A nanobody against the protein component of ribonuclease P

The starting design is a nanobody modelled with its CDR3 loop lying across strands and a neighbouring helix of its target, the protein component of bacterial ribonuclease P. All structures and binding effects here, however plausible, are computed rather than measured.

Starting design: QVQLVESGGGLVQAGGSLRLSCTASGRTSSIFRYAWFRQAPGKEREFLATVDVKSGSTYYMDSVKGRFTISRDKGKNTVYLQMDSLKPEDTAVYYCTADASSGSFYDYWGQGTQVTVSS

Target: MVASAPLLKRRFSFRRHERLRRRKDYELAFRHGSRRHTQNFTIILRPNGLKFSRLGVTVGKKVGNAVKRNRVKRCLREFFRLHKHKLPPSHDLVIVAKKDAATLAYNDVREELAAVLVRNNCI

A model of the two together, with the target as the first chain:
């Protein structure tokens, strides 16, 4: 019924090991991942062989200045933190922001990503 | 648009083998990857293996690599999961899934087939 404090933290955290950091892992996702395009993102999903999923974000200079880019990164990380248990398990998720991504409020980001990442079939 | 139906589950003793089948129907030409997942009582769904439709490339989680084999019969729109050296911890409902070129990732799921491994 009710999640305890440690379980709730784990369910909604975004820990260092859940970050996709190595260039090799990004390249594997780009080369071999399944991909979808939304209006403001390219979304890539690749099996990773781990017992947890990881998030990589790519937010280039075309999105805007450092403040705008960091805001987009924060929104993407917040989405992963809050929804990772609803995403396919054991996958690397790479999200590439398109030029207008910084115009979105968080709820717009969540809706756009959830449309391709979150399903209710087996939950 | 796409329907997936699993079969081949059942009761087997530890060390035994089962072969699961998953038959796809409907708009199957859009499917580019099939996958198997499983879910044991009280546990979260576990990804197991994939096979790409065009390349035939496969990928396996370490927990099943060497024991499970995913394969396809192109002519019958059927995906198989051959499960060897079964253990009691393999007891679960096994789901066939498909990832199509559009829509959500892993948009199509079968109803599942029960596998029970007795000790």
């Amino acid at each position: 019924m009710v999640a305890s404090a440690p379980l709730l933290k784990r369910r909604f955290s975004f820990r260092r090991h859940e970050r996709l950091r190595r260039r090799k892992d990004y390249e594997l996702a780009f080369r071999h991942g399944s991909r979808r395009h939304t209006q403001n993102f390219t979304i890539i999903l690749r099996p990773n062989g781990l017992k947890f999923s990881r998030l990589g974000v790519t937010v280039g200079k075309k999105v805007g200045n450092a403040v705008k880019r960091n805001r987009v990164k924060r929104c993407l990380r917040e989405f992963f933190r809050l929804h990772k248990h609803k995403l396919p398990p054991s996958h690397d998720l790479v999200i590439v922001a398109k030029k207008d991504a910084a115009t979105l409020a968080y709820n717009d980001v969540r809706e756009e990503l959830a449309a391709v990442l979150v399903r209710n079939n087996c939950i | 648009q796409v329907q997936l139906v699993e079969s081949g589950g059942g009761l087997v003793q530890a060390g035994g083998s089962l072969r699961l089948s998953c038959t796809a129907s409907g708009r199957t030409s859009s499917i580019f990857r099939y996958a198997w997942f499983r879910q044991a009582p009280g546990k979260e769904r576990e990804f197991l293996a994939t096979v790409d439709v065009k390349s035939g490339s496969t990928y396996y989680m370490d927990s099943v690599k060497g024991r499970f084999t995913i394969s396809r019969d192109k002519g019958k729109n059927t995906v198989y999961l051959q499960m060897d050296s079964l253990k009691p911890e393999d007891t679960a409902v096994y789901y066939c899934t498909a990832d199509a070129s559009s829509g959500s990732f892993y948009d199509y799921w079968g109803q599942g087939t029960q596998v029970t491994v007795s000790s």

Residues are numbered sequentially along each chain, without an antibody scheme. The binder's CDR1 sits by target Ser34, its CDR2 meets target Pro47 to Gly49, and its framework rests on target Pro89 to His91. Each round makes substitutions in the incumbent, the best binder so far.

Round 1 tries Tyr59→Gly/Phe105→Arg. In CDR2, Tyr59 rests on target Pro47 and hydrogen-bonds to the backbone of target Asn48 and Gly49. In CDR3, Phe105 nestles among target Ser34 to Arg36, Ile43, Leu45, Val116 and Leu117. Keep or toss?

Prediction: Toss; binding worsens sharply. No reliable pose emerges. Charge probably suits this largely hydrophobic pocket poorly, though losing the ring at 59 may also matter.

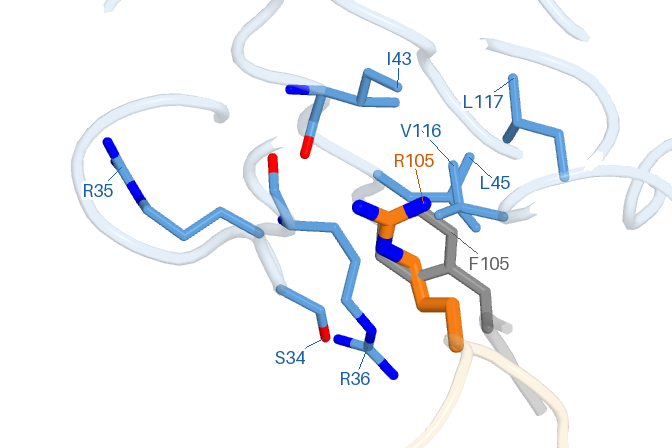
Phe105→Arg overlaid on the earlier pose near target Ile43, Leu45 and Val116, with the old side chain gray, the new one orange and target residues blue. Only one of the repeated predictions is pictured each time, with dashes for its possible hydrogen bonds; the text follows the consensus of the predictions, so the two can differ.

Round 2 makes Ser101→Ala/Tyr106→Lys in CDR3. Ser101 grazes target Arg36, while Tyr106 lies against target Pro88 and hydrogen-bonds to target His91. Will the target be bound less tightly?

Prediction: Yes, far less tightly. The binder's placement becomes uncertain, plausibly because flexible lysine cannot replace tyrosine's flat packing surface.

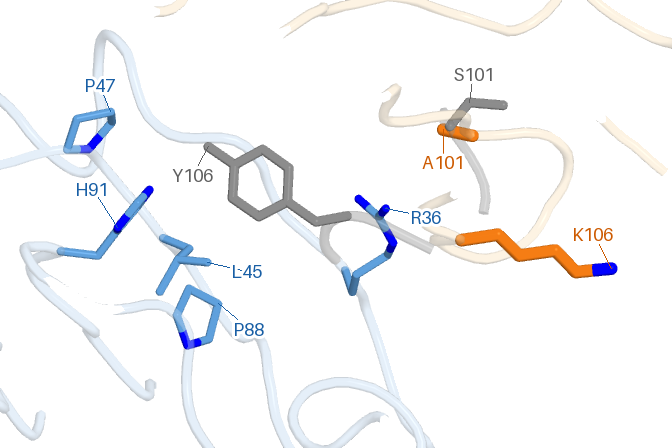
Ser101→Ala/Tyr106→Lys overlaid on the earlier pose, with target Arg36, Pro88 and His91.

Round 3 brings Phe32→Tyr/Asp99→Tyr. Phe32 in CDR1 leans on target Ser34; Asp99 in CDR3 hydrogen-bonds to that serine and forms a salt bridge with target Arg36. Is the variant a stronger binder than the incumbent, or a weaker one?

Prediction: A much weaker one. It has no dependable pose, and losing the negative charge opposite the arginine is a likely cause.

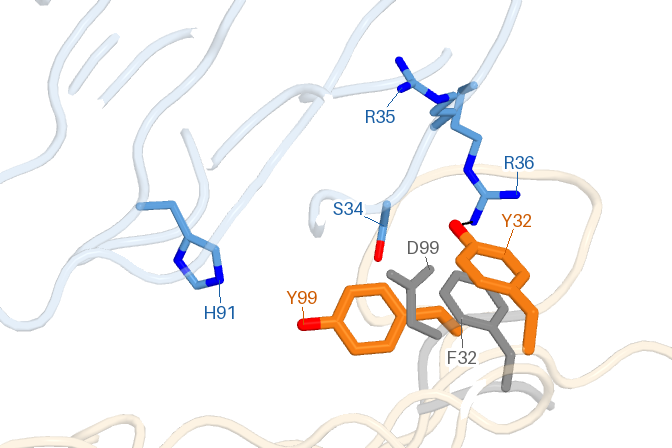
Phe32→Tyr/Asp99→Tyr beside target Ser34, Arg35, Arg36 and His91.

Round 4 tests Ala100→Met/Ser102→Pro in CDR3. The backbone of Ala100 hydrogen-bonds to target Arg36, which Ser102 only brushes. Would this be a step backward?

Prediction: Yes, binding worsens greatly. No clear bound arrangement appears. Methionine's bulk or proline's restricted backbone could distort the loop around the arginine.

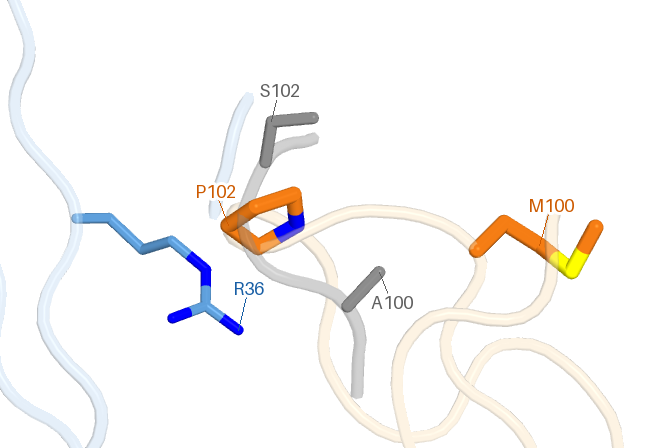
Ala100→Met/Ser102→Pro beside target Arg36.

Round 5 tries Phe32→Ile/Ala100→Ser, changing the ring against target Ser34 and a residue whose backbone bonds to target Arg36. What is the binding outcome?

Prediction: An improvement, and this variant becomes the incumbent. Ile32 lightly touches target Ser34 and Arg36, and Ser100 keeps the backbone bond. These contacts do not explain the gain.

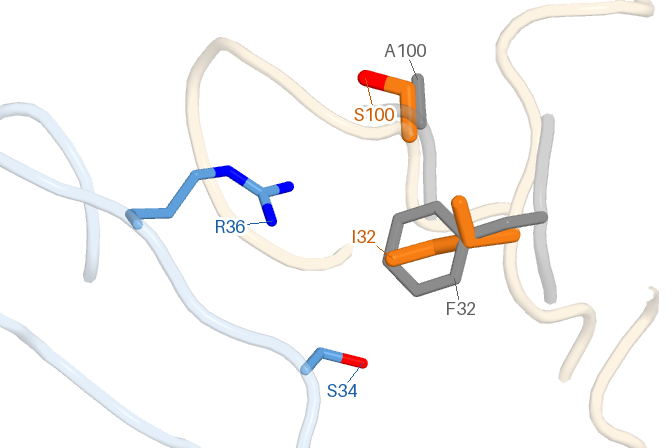
Phe32→Ile/Ala100→Ser with target Ser34 and Arg36.

Round 6 makes Ser101→Ala/Phe105→Leu. Ser101 skims target Arg36, and Phe105 fills the pocket lined by target Ile43, Leu45, Val116 and Leu117. Would ordering this variant give you a better binder?

Prediction: No, a far worse one. Its pose is unresolved. Leucine is hydrophobic but smaller, so the pocket may need a full ring, although Ser101→Ala, shared with round 2, could also be responsible.

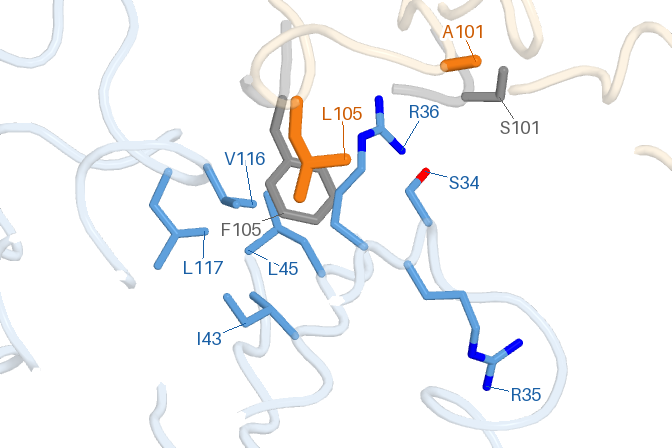
Ser101→Ala/Phe105→Leu with target Arg36, Ile43, Leu45 and Val116.

Round 7 brings Asp99→Trp/Ser100→Trp. Asp99 bonds to target Ser34 and Arg36, and Ser100 holds the same arginine through its backbone. Keep or toss?

Prediction: Toss; binding falls steeply. The binder cannot be placed reliably. The acid is gone, and two bulky rings probably crowd this polar patch.

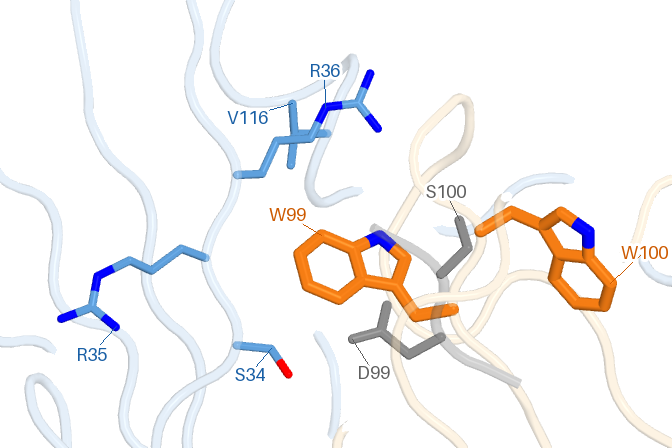
Asp99→Trp/Ser100→Trp near target Ser34, Arg36 and Val116.

Round 8 tests Tyr59→Phe/Ser101→Pro. In the incumbent, Tyr59 rests only on target Pro47, without its initial hydrogen bonds, and Ser101 hardly reaches target Arg36. Will the target be bound less tightly?

Prediction: No, far more tightly, and both substitutions carry forward. Phe59 lies against target Pro47, Asn48 and Gly49, while Pro101 gains a backbone hydrogen bond to target Arg36. Shedding the hydroxyl may let the ring settle, and proline may hold CDR3 in a suitable shape; their contributions cannot be separated.

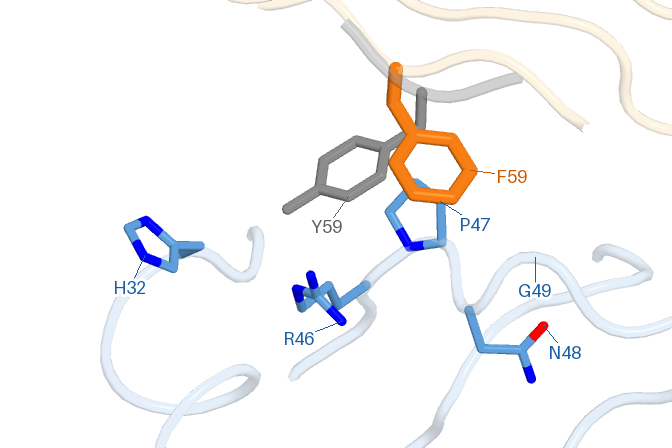
Tyr59→Phe beside target Pro47, Asn48 and Gly49.

Round 9 tries Ile32→Asn/Asp107→Gly. Ile32 makes only glancing contact with target Ser34, as does CDR3's Asp107 with target Arg119. Which describes the variant better, stronger or weaker?

Prediction: A stronger binder, and the new incumbent. Asn32 has no lasting target contact, and Gly107 just brushes target Asn121. The contacts leave this gain unexplained.

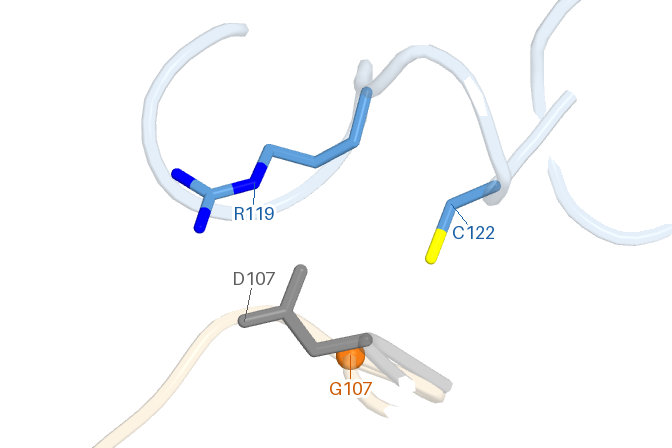
Asp107→Gly with target Arg119 and Cys122.

Round 10 makes Gly103→Leu/Tyr106→Gly in CDR3. The backbone of Gly103 bonds to target Arg36; Tyr106 sits against target Leu45, Pro88 and His91, hydrogen-bonding to the histidine. Would this set the binder back?

Prediction: Yes, by a long way. No trustworthy pose remains. Removing the ring probably leaves a gap, and leucine may resist a turn that glycine allows.

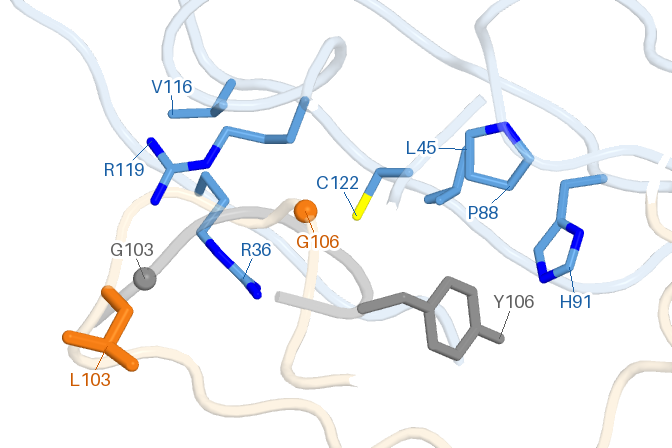
Gly103→Leu/Tyr106→Gly overlaid on the earlier pose, with target Arg36, Leu45, Pro88 and His91.

Round 11 brings Phe59→Ile/Asp99→Val. Phe59 covers target Pro47 to Gly49, and Asp99 links target Ser34 and Arg36. What happens to binding?

Prediction: A large reduction. Ile59 reaches only target Pro47, and Val99 makes neither of the aspartate's bonds. Elsewhere, binder Arg33 loses its bond to target Ser34 and binder Phe47 leaves target His91, while binder Thr50 and Met61 find new contacts. The nanobody seems to shift, with the new packing failing to compensate.

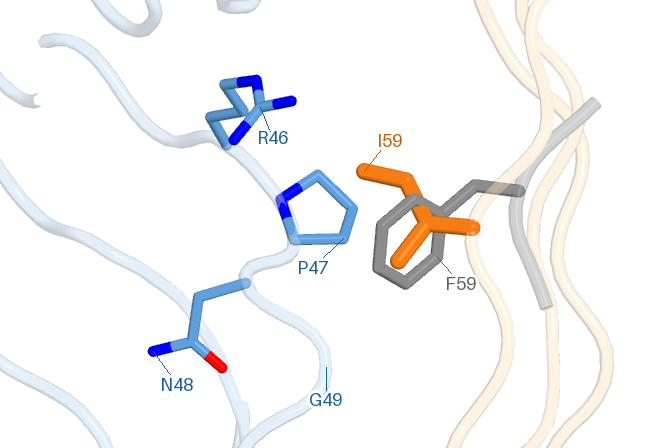
Phe59→Ile beside target Arg46, Pro47, Asn48 and Gly49.

Round 12 tests Ser104→Leu/Phe105→Gln. Ser104 in CDR3 touches target Val116 and bonds through its backbone to target Arg36. Phe105 occupies the pocket and shares a backbone hydrogen bond with target Val116. Would ordering this one get you a better binder?

Prediction: No, a much worse one. Leu104 takes over the pocket and the bond to target Val116, Gln105 moves to target Pro88 and Leu117, and binder Pro101 loses its bond to target Arg36. The loop appears to slip by one residue, filling the pocket at a cost to its hold on the arginine.

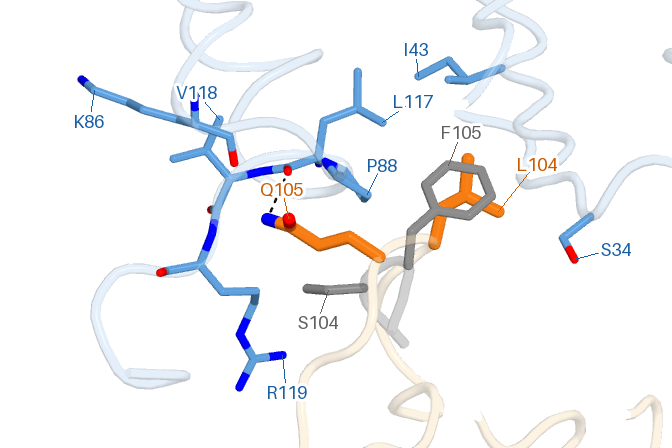
Ser104→Leu/Phe105→Gln with target Ser34, Ile43, Pro88 and Leu117.

Round 13 tries Ser104→Asn/Tyr106→Ile. Ser104 contacts target Arg36 and Val116, while Tyr106 meets target Leu45, Pro88 and His91. Keep or toss?

Prediction: Toss; binding is far weaker. Asn104 stays against target Val116 but loses the backbone bond to the arginine. Ile106 touches target Pro88 and Arg119, with no bond to the histidine. Both missing hydrogen bonds probably contribute.

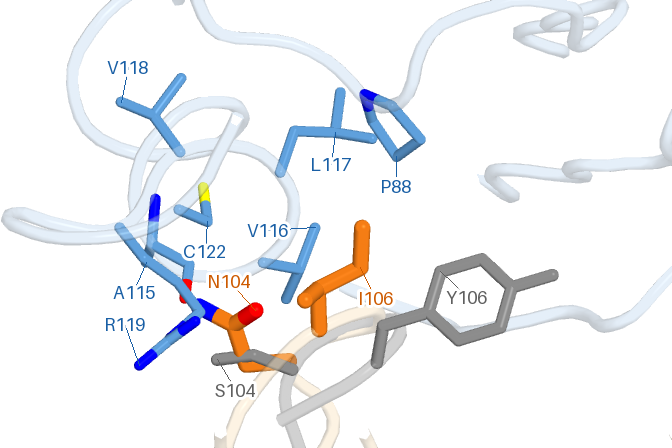
Ser104→Asn/Tyr106→Ile with target Pro88, Val116 and Arg119.

Round 14 makes Arg33→Ser/Asp99→Gly. Arg33 in CDR1 hydrogen-bonds to target Ser34 and the backbone of target His32; Asp99 pairs with target Ser34 and Arg36. Will the target be held less tightly?

Prediction: Yes, less tightly. Ser33 makes no persistent contact, and Gly99 only grazes target Arg36, so the lost polar network is the likely cause. The drop is milder than with the other substitutions at 99, perhaps because glycine adds no bulk, though the accompanying changes differ.

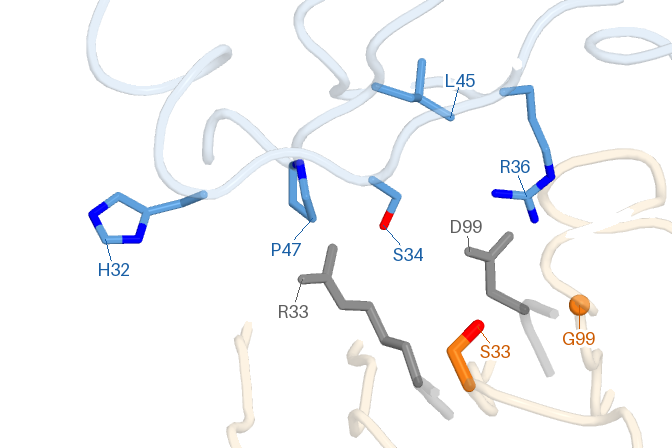
Arg33→Ser/Asp99→Gly with target His32, Ser34 and Arg36.

Round 15 brings Arg33→Tyr/Phe105→Asn. Arg33 bonds to target His32 and Ser34, and Phe105 sits in the hydrophobic pocket. Is this binder stronger or weaker than the incumbent?

Prediction: Far weaker. No convincing pose is found. A small amide is probably a poor filler for the pocket, and tyrosine may not reproduce arginine's hydrogen bonds.

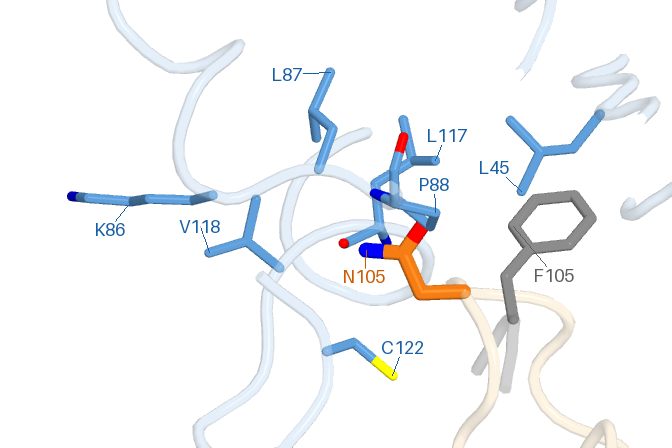
Phe105→Asn overlaid on the earlier pose, with target Leu45, Pro88 and Leu117.

The best design is the incumbent from round 9, predicted to bind far better than the start and modelled with a confident interface. It carries Phe32→Asn/Tyr59→Phe/Ala100→Ser/Ser101→Pro/Asp107→Gly.

Final design: QVQLVESGGGLVQAGGSLRLSCTASGRTSSINRYAWFRQAPGKEREFLATVDVKSGSTFYMDSVKGRFTISRDKGKNTVYLQMDSLKPEDTAVYYCTADSPSGSFYGYWGQGTQVTVSS

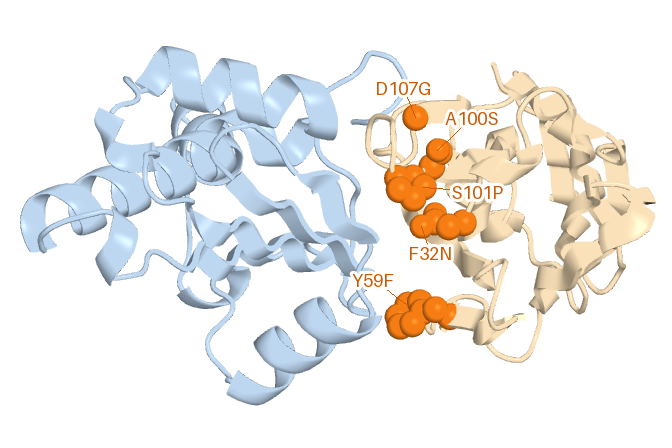
The final complex, with the target pale blue, the binder pale orange and side chains that differ from the start as orange spheres.

What does this target want? Substitutions come in pairs here, so single-position lessons are inferences. The predictions favor aromatic rings at three binder positions: Phe105 in the hydrophobic pocket, Tyr106 against target Pro88 and His91, and Phe59 over target Pro47 to Gly49. They also favor a polar network in which binder Arg33 and Asp99 share target Ser34, while the aspartate's charge and the CDR3 backbone hold target Arg36.

That backbone appears best served by the compact Ser100, Pro101, Gly103 and Ser104, whereas the lightly engaged binder positions 32 and 107 have room for change. The predictions argue against replacing the rings at 59, 105 or 106 with non-aromatic residues, removing the acid at 99, or adding bulk to the loop around target Arg36.